# Side-chain swaps in a minibinder for the protease Prp

The surface this binder covers on Prp, a ribosomal processing cysteine protease from Synergistales, is mostly helical and largely nonpolar. Glycines and alanines leave shallow stretches between valines, leucines and isoleucines, with tyrosines and a few polar side chains around the margins. The 66-residue minibinder lays two helices across it.

Target sequence: MTEISVGLKDGKKVALVAAGHTGFSGRGSDVVCAGVSALVQALFYGFQEVLKEKGLRSAIDGEKTKMSLDWSACPSQAGDVIAETVIGSLKEIARVYPDHVRILEVHVNELDF

Starting binder: MEDEEEISEEVFEFLKAFRRKVKEVIEEIEENGEEEDEEVRPFYYILKKIVKFVEEAIEEYRRRRA

The binder's first helix runs from target L51 and A78, past A42, to V31. After a loop, its second helix returns alongside target Y97, I93 and S89.

All structures and binding outcomes here are computer predictions, with nothing measured. Each candidate carries one or more swaps and is compared with the reference, the best design up to that point.

## E39→L

This swap is predicted to be neutral. Binder E39 sits in the loop and hydrogen-bonds to target Y97 through its backbone. Leucine keeps that bond and adds side-chain contact with target G28, S29 and Y97. Elsewhere, though, the salt bridge between binder K49 and target E92 disappears, as does binder E13's contact with target V50. The gains and losses may cancel, and the starting design remains the reference.

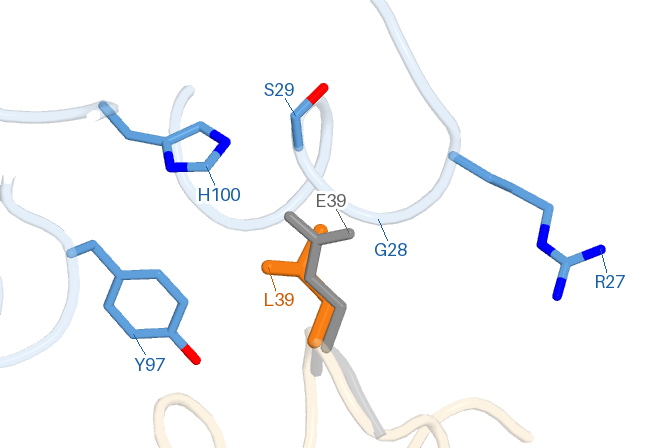
Binder E39→L beside target G28, S29 and Y97, with the old side chain in gray, the new one in orange and target residues in blue. In every panel, a dashed line is a polar contact in that particular model; the text follows the consensus of the predictions, so the two can differ.

## F12→Y

The candidate ranks better. Position 12 lies in the first helix, and neither phenylalanine nor tyrosine makes lasting contact with Prp from there. The only other change is that binder E13 lets go of target V50, so the contacts do not explain the gain. A hydroxyl might simply suit an exposed site. Y12 is carried forward in the new reference.

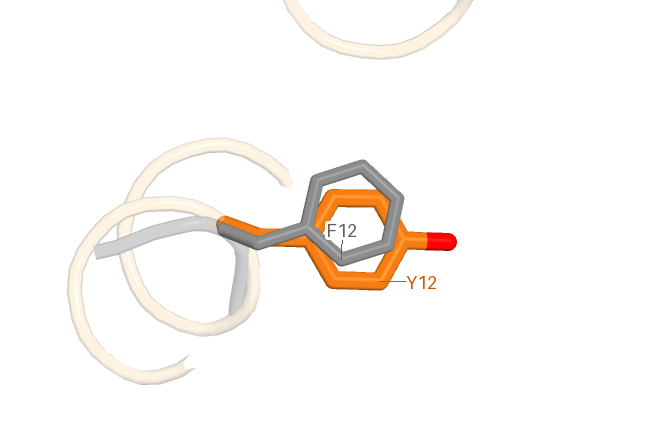
Binder F12→Y, with no target residue near enough to be drawn.

## F14→M

The result is a large predicted loss. In the reference, binder F14 reaches from the first helix to target G46, V50, I82, T85 and V86. Methionine holds on to G46, V50 and I82, but trades T85 and V86 for L51 and A78. A broad, rigid ring probably fills the space over the glycine better than a thin, flexible chain. New contacts elsewhere, including a hydrogen bond from binder E39 to target H100, do not make up the difference, and F14 stays.

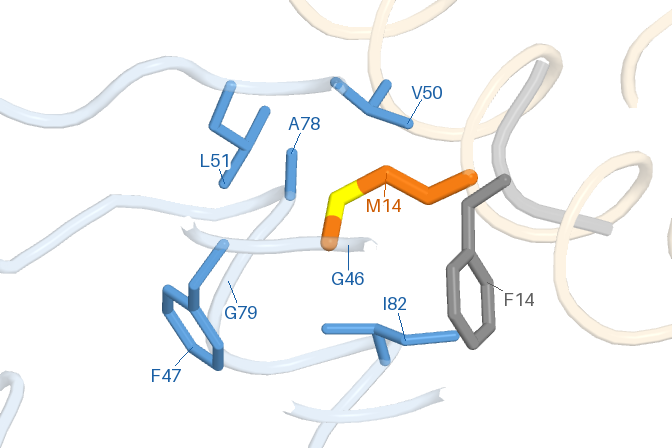
Binder F14→M among target G46, V50, L51, A78 and I82.

## V25→A

Predicted affinity is lower. Binder V25, further along the first helix, rests against target G35, while alanine is too short to keep a steady hold on anything. Glycine has no side chain to offer, so the binder presumably has to supply the bulk that closes this gap. The valine is retained.

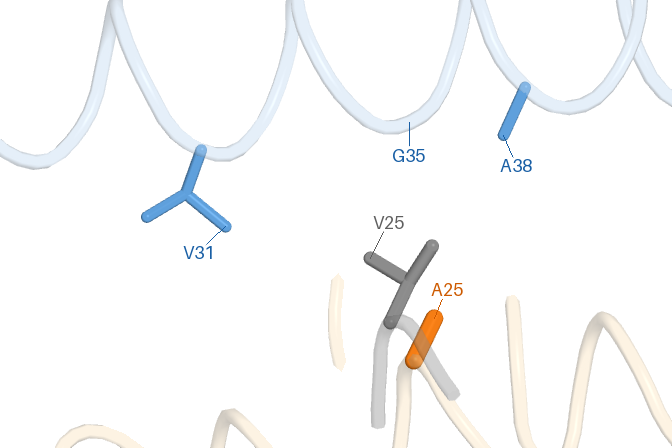
Binder V25→A opposite target V31, G35 and A38.

## V22→L

This candidate ranks about level with the reference. Binder V22, in the first helix, only grazes target L39, and leucine does the same. Binder V40 picks up target G28, while binder F14 loses target T85 and binder V25 loses target G35. The extra carbon seems to be accommodated without any net benefit, and the swap is not kept.

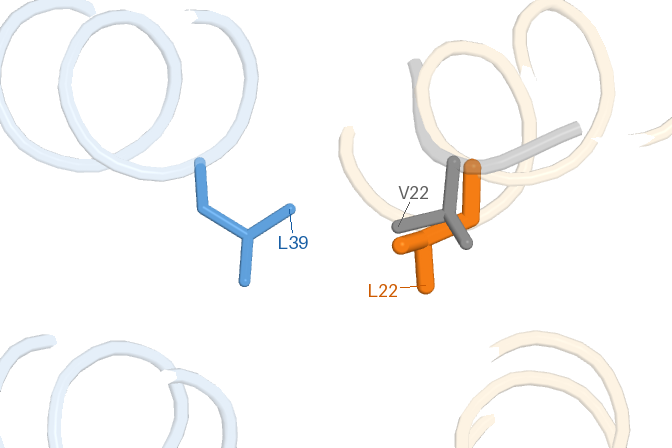
Binder V22→L next to target L39.

## F43→W

The swap is predicted to diminish binding sharply. From the second helix, binder F43 nestles among target V31, V32, I93 and Y97, and its backbone hydrogen-bonds to Y97. With tryptophan, the complex cannot be modelled reliably, so there are no new contacts to interpret. The likely reading is that this hydrophobic pocket fits a phenyl ring and has little room for a larger one. F43 remains.

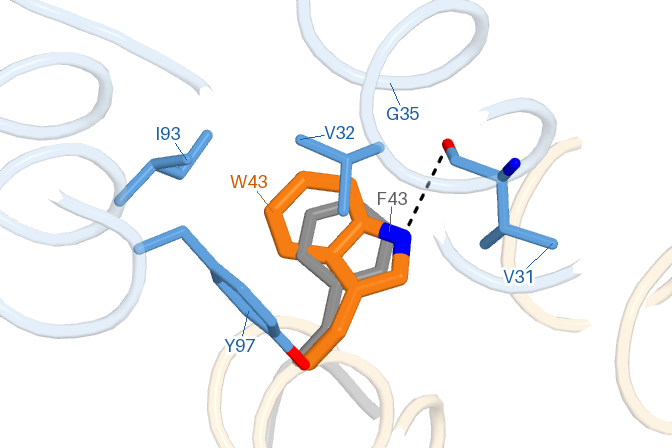
Binder F43→W with target V31, V32, I93 and Y97.

## V22→A

This candidate ranks far worse. Alanine gives up valine's glancing contact with target L39, and binder K21 loses target A38, although binder E39 gains contacts with target S29 and H100. That seems too little change for so large a drop. Since leucine is tolerated here, position 22 may need aliphatic bulk to support the binder's own helices. The reference is unchanged.

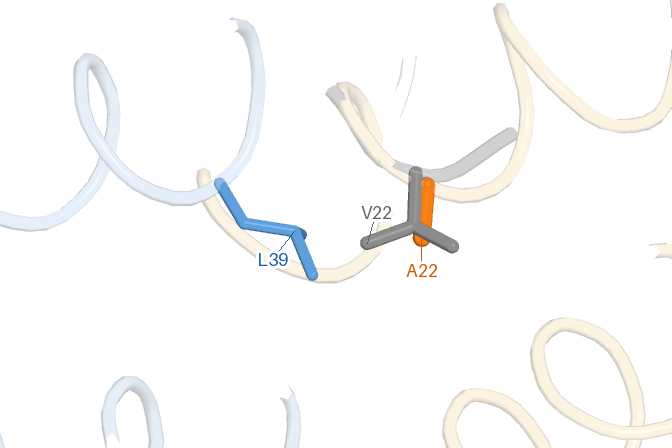
Binder V22→A near target L39.

## V22→F

Here the outcome is a predicted loss. Phenylalanine makes fuller contact than valine, lying against target A38 and L39. At the same time, binder F14 loses target V86 and binder V25 loses target G35, as though the ring props the helix away from the surface. With alanine also worse and leucine neutral, a medium-sized side chain appears to fit best, and V22 is kept.

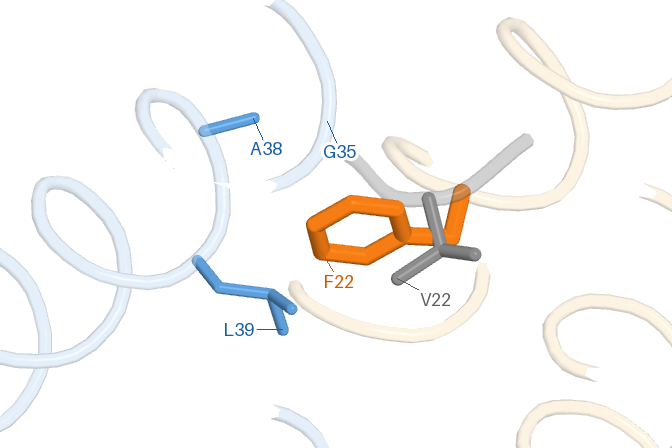
Binder V22→F facing target G35, A38 and L39.

## F18→I/V40→M

Predicted affinity is much lower for this pair. In the reference, binder F18 covers target L39, A42 and T85 from the first helix, and binder V40 meets target V31 from the start of the second. The candidate yields no trustworthy bound structure. Isoleucine branches close to the backbone and may fit poorly, or methionine may crowd its site, but the two effects cannot be separated. Both swaps are dropped.

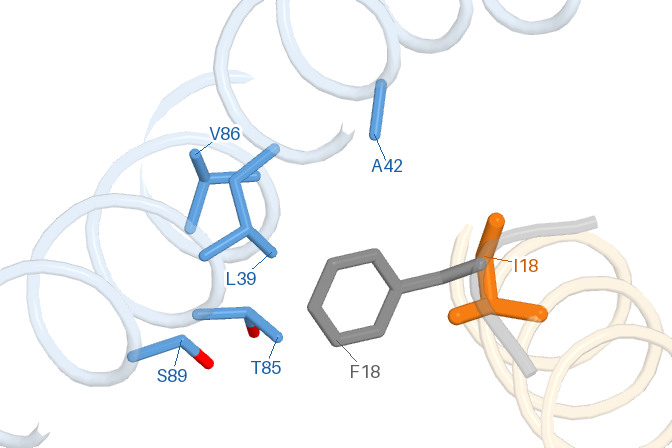
The F18→I swap in the binder, with target L39, A42, T85, V86 and S89.

## E10→I

The swap is predicted to be strongly deleterious. Binder E10, early in the first helix, leans on target L51. Isoleucine keeps that contact and adds target A78, while binder I7 comes to touch target Q77 and A78. These added contacts do not account for a loss. Perhaps this edge of the interface prefers an acidic group, or the branched side chain shifts the helix unfavorably. E10 stays.

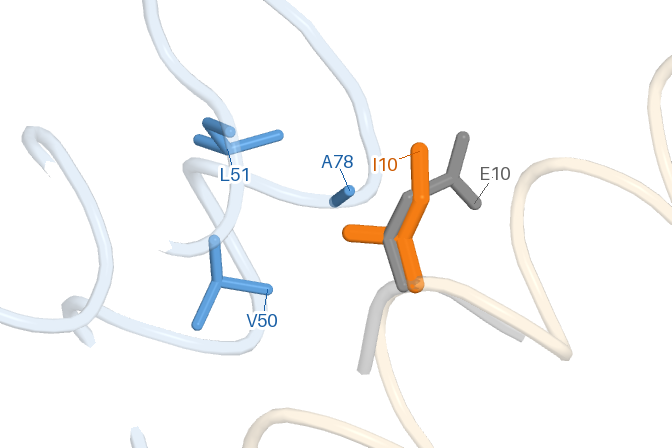
Binder E10→I beside target V50, L51 and A78.

## A17→K/F18→S

Together these bring a steep predicted loss. Binder A17 touches target Y45 in the reference, next to F18 on its largely nonpolar patch around target A42. After the swaps, no dependable binding mode emerges. Placing a charge and a small polar group side by side plausibly spoils the hydrophobic face of the helix, though neither can be blamed individually. Neither is carried forward.

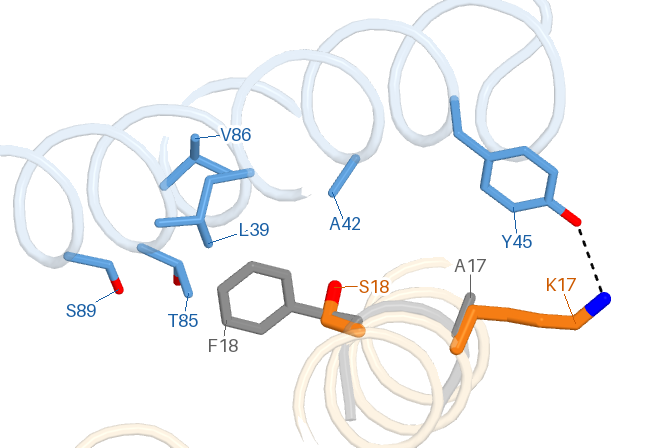
Binder A17→K/F18→S with target L39, A42, Y45 and T85.

## A17→F/R65→N

This pair is predicted to boost binding. Where binder A17 reaches only target Y45, phenylalanine spans both Y45 and A42, offering an aromatic partner to the tyrosine and cover to the small alanine. Binder F14 loses target T85, and binder K21 loses target A38. Position 65, at the end of the second helix, has no stable contact with Prp as arginine or asparagine. F17 is therefore the more obvious contributor, but it is never tried alone. Both swaps join Y12 in the new reference.

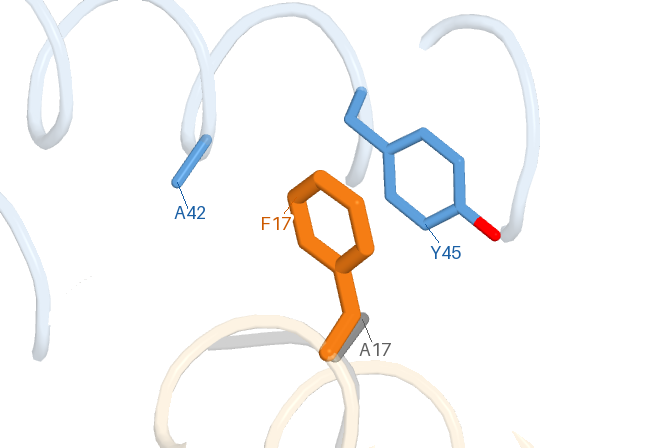
The A17→F swap in the binder, alongside target A42 and Y45.

## E28→I

Predicted affinity is essentially unchanged. Binder E28, late in the first helix, has no settled contact with Prp, and isoleucine merely brushes target V31. So light a touch probably buries too little surface to matter, and the reference keeps its glutamate.

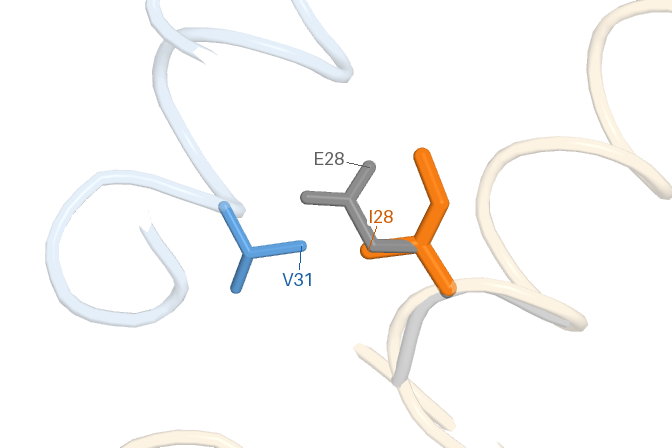
Binder E28→I near target V31.

## I29→W

The candidate ranks much worse. Binder I29 sits against target V31 near the end of the first helix, and so does tryptophan. The differences lie elsewhere: binder F43 loses target V31 and picks up G35, binder F14 loses target V86, and binder V40 gains a backbone hydrogen bond to target Y97. The bulky indole may be nudging F43 out of its preferred seat. I29 is retained.

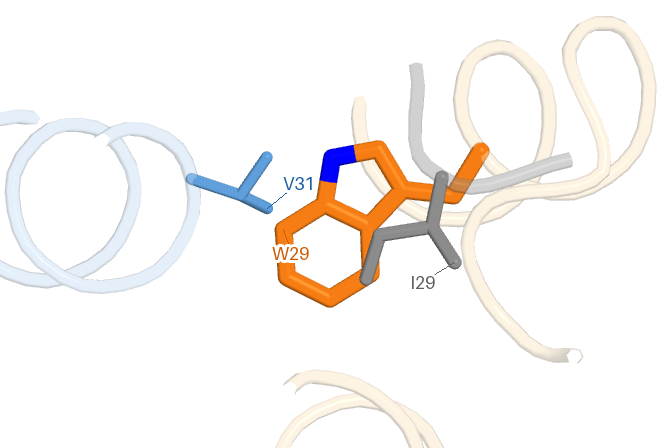
Binder I29→W against target V31.

## E10→V/V40→T

The combination is predicted to be deleterious. Valine at binder position 10 adds target V50 to the existing L51 contact, and binder I7 again meets target Q77 and A78. At position 40, valine's firm contact with target V31 gives way to threonine's faint ones with G28, V31 and Y97. The first change echoes E10→I, and the second puts a hydroxyl in a nonpolar spot, so either could be responsible. The reference stands.

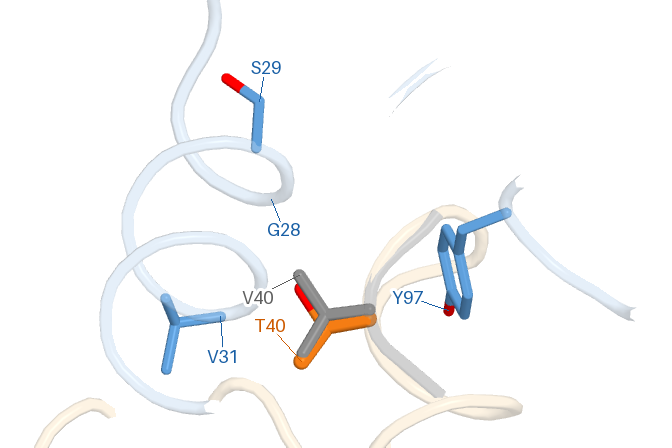
The V40→T swap in the binder, with target G28, S29, V31 and Y97.

## F18→L

This swap gives a predicted gain. Binder F18 touches target L39, A42, T85 and V86 in the current reference, whereas leucine keeps only A42. Its neighbors adjust: binder F14 regains target T85 and leaves G46 and V50, while binder E10 and E13 take up V50. With a ring now at position 17, a smaller hydrophobic residue at 18 may let the helix settle more comfortably. The earlier isoleucine and serine variants lacked F17 and each had a second swap, so they are not direct comparisons. L18 enters the new reference.

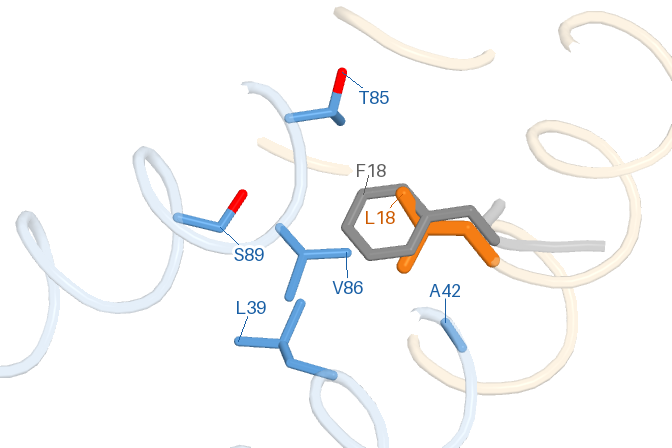
Binder F18→L among target L39, A42, T85, V86 and S89.

## E10→D

The swap makes no real difference to predicted binding. Aspartate touches target V50 and L51 just as binder E10 does. This fits the idea that charge, or the absence of a branched hydrophobic group, matters more here than length. The glutamate stays.

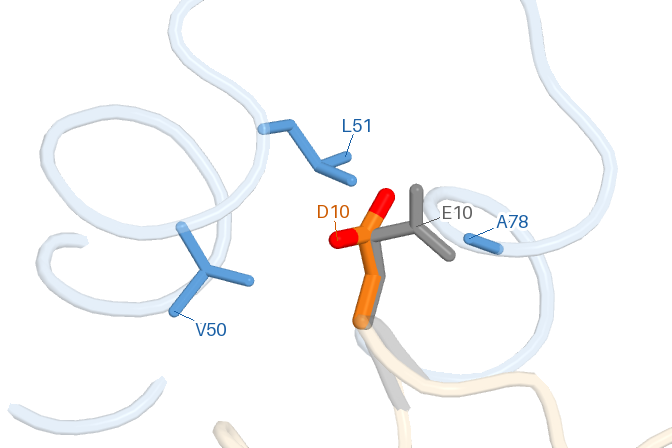
Binder E10→D beside target V50, L51 and A78.

## The resulting design

The best design carries F12→Y/A17→F/F18→L/R65→N. It ranks far better than the start, and its interface is predicted with confidence.

Final binder: MEDEEEISEEVYEFLKFLRRKVKEVIEEIEENGEEEDEEVRPFYYILKKIVKFVEEAIEEYRRRNA

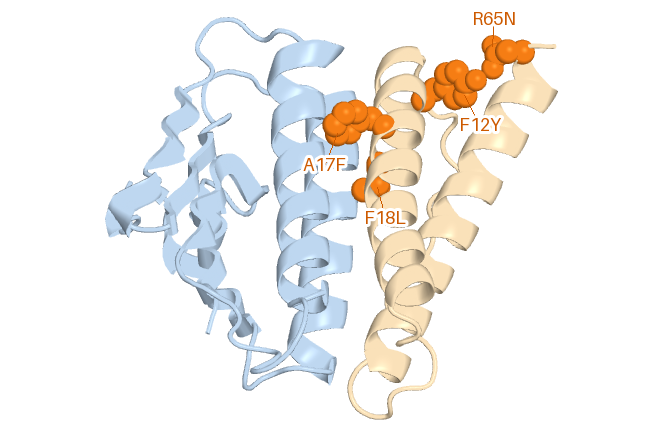
The whole final complex, with Prp in pale blue, the binder in pale orange and the side chains that differ from the start as orange spheres.

## What Prp wants from a binder

The predictions favor a well-fitted hydrophobic face with a phenylalanine in each helix. Binder F14 lies against target A42, I82, T85 and V86, and binder F43 occupies the pocket formed by target V31, V32, I93 and Y97. Methionine at the first site and tryptophan at the second each bring large predicted losses.

Around target A42 and Y45, the favored arrangement is an aromatic ring at binder position 17, seen only together with N65, and a leucine at 18. Medium aliphatic side chains suit the stretch toward target G35 and V31: valine or leucine at binder position 22, valine at 25 and isoleucine at 29. Binder V11, V40, P42, I46 and I50 complete the nonpolar face, though none is varied on its own, and the backbones of binder E39 and F43 hydrogen-bond to target Y97.

At the margins, the predictions favor an acidic residue at binder position 10 and, for reasons the contacts leave open, tyrosine at 12. They argue against alanine at 22 or 25, large rings at 22 or 29, and making 17 and 18 polar together. Adding hydrophobic contact at the edges, at binder positions 10, 28 or 39, brings no predicted benefit, so a swap is best judged by how the whole interface settles around it.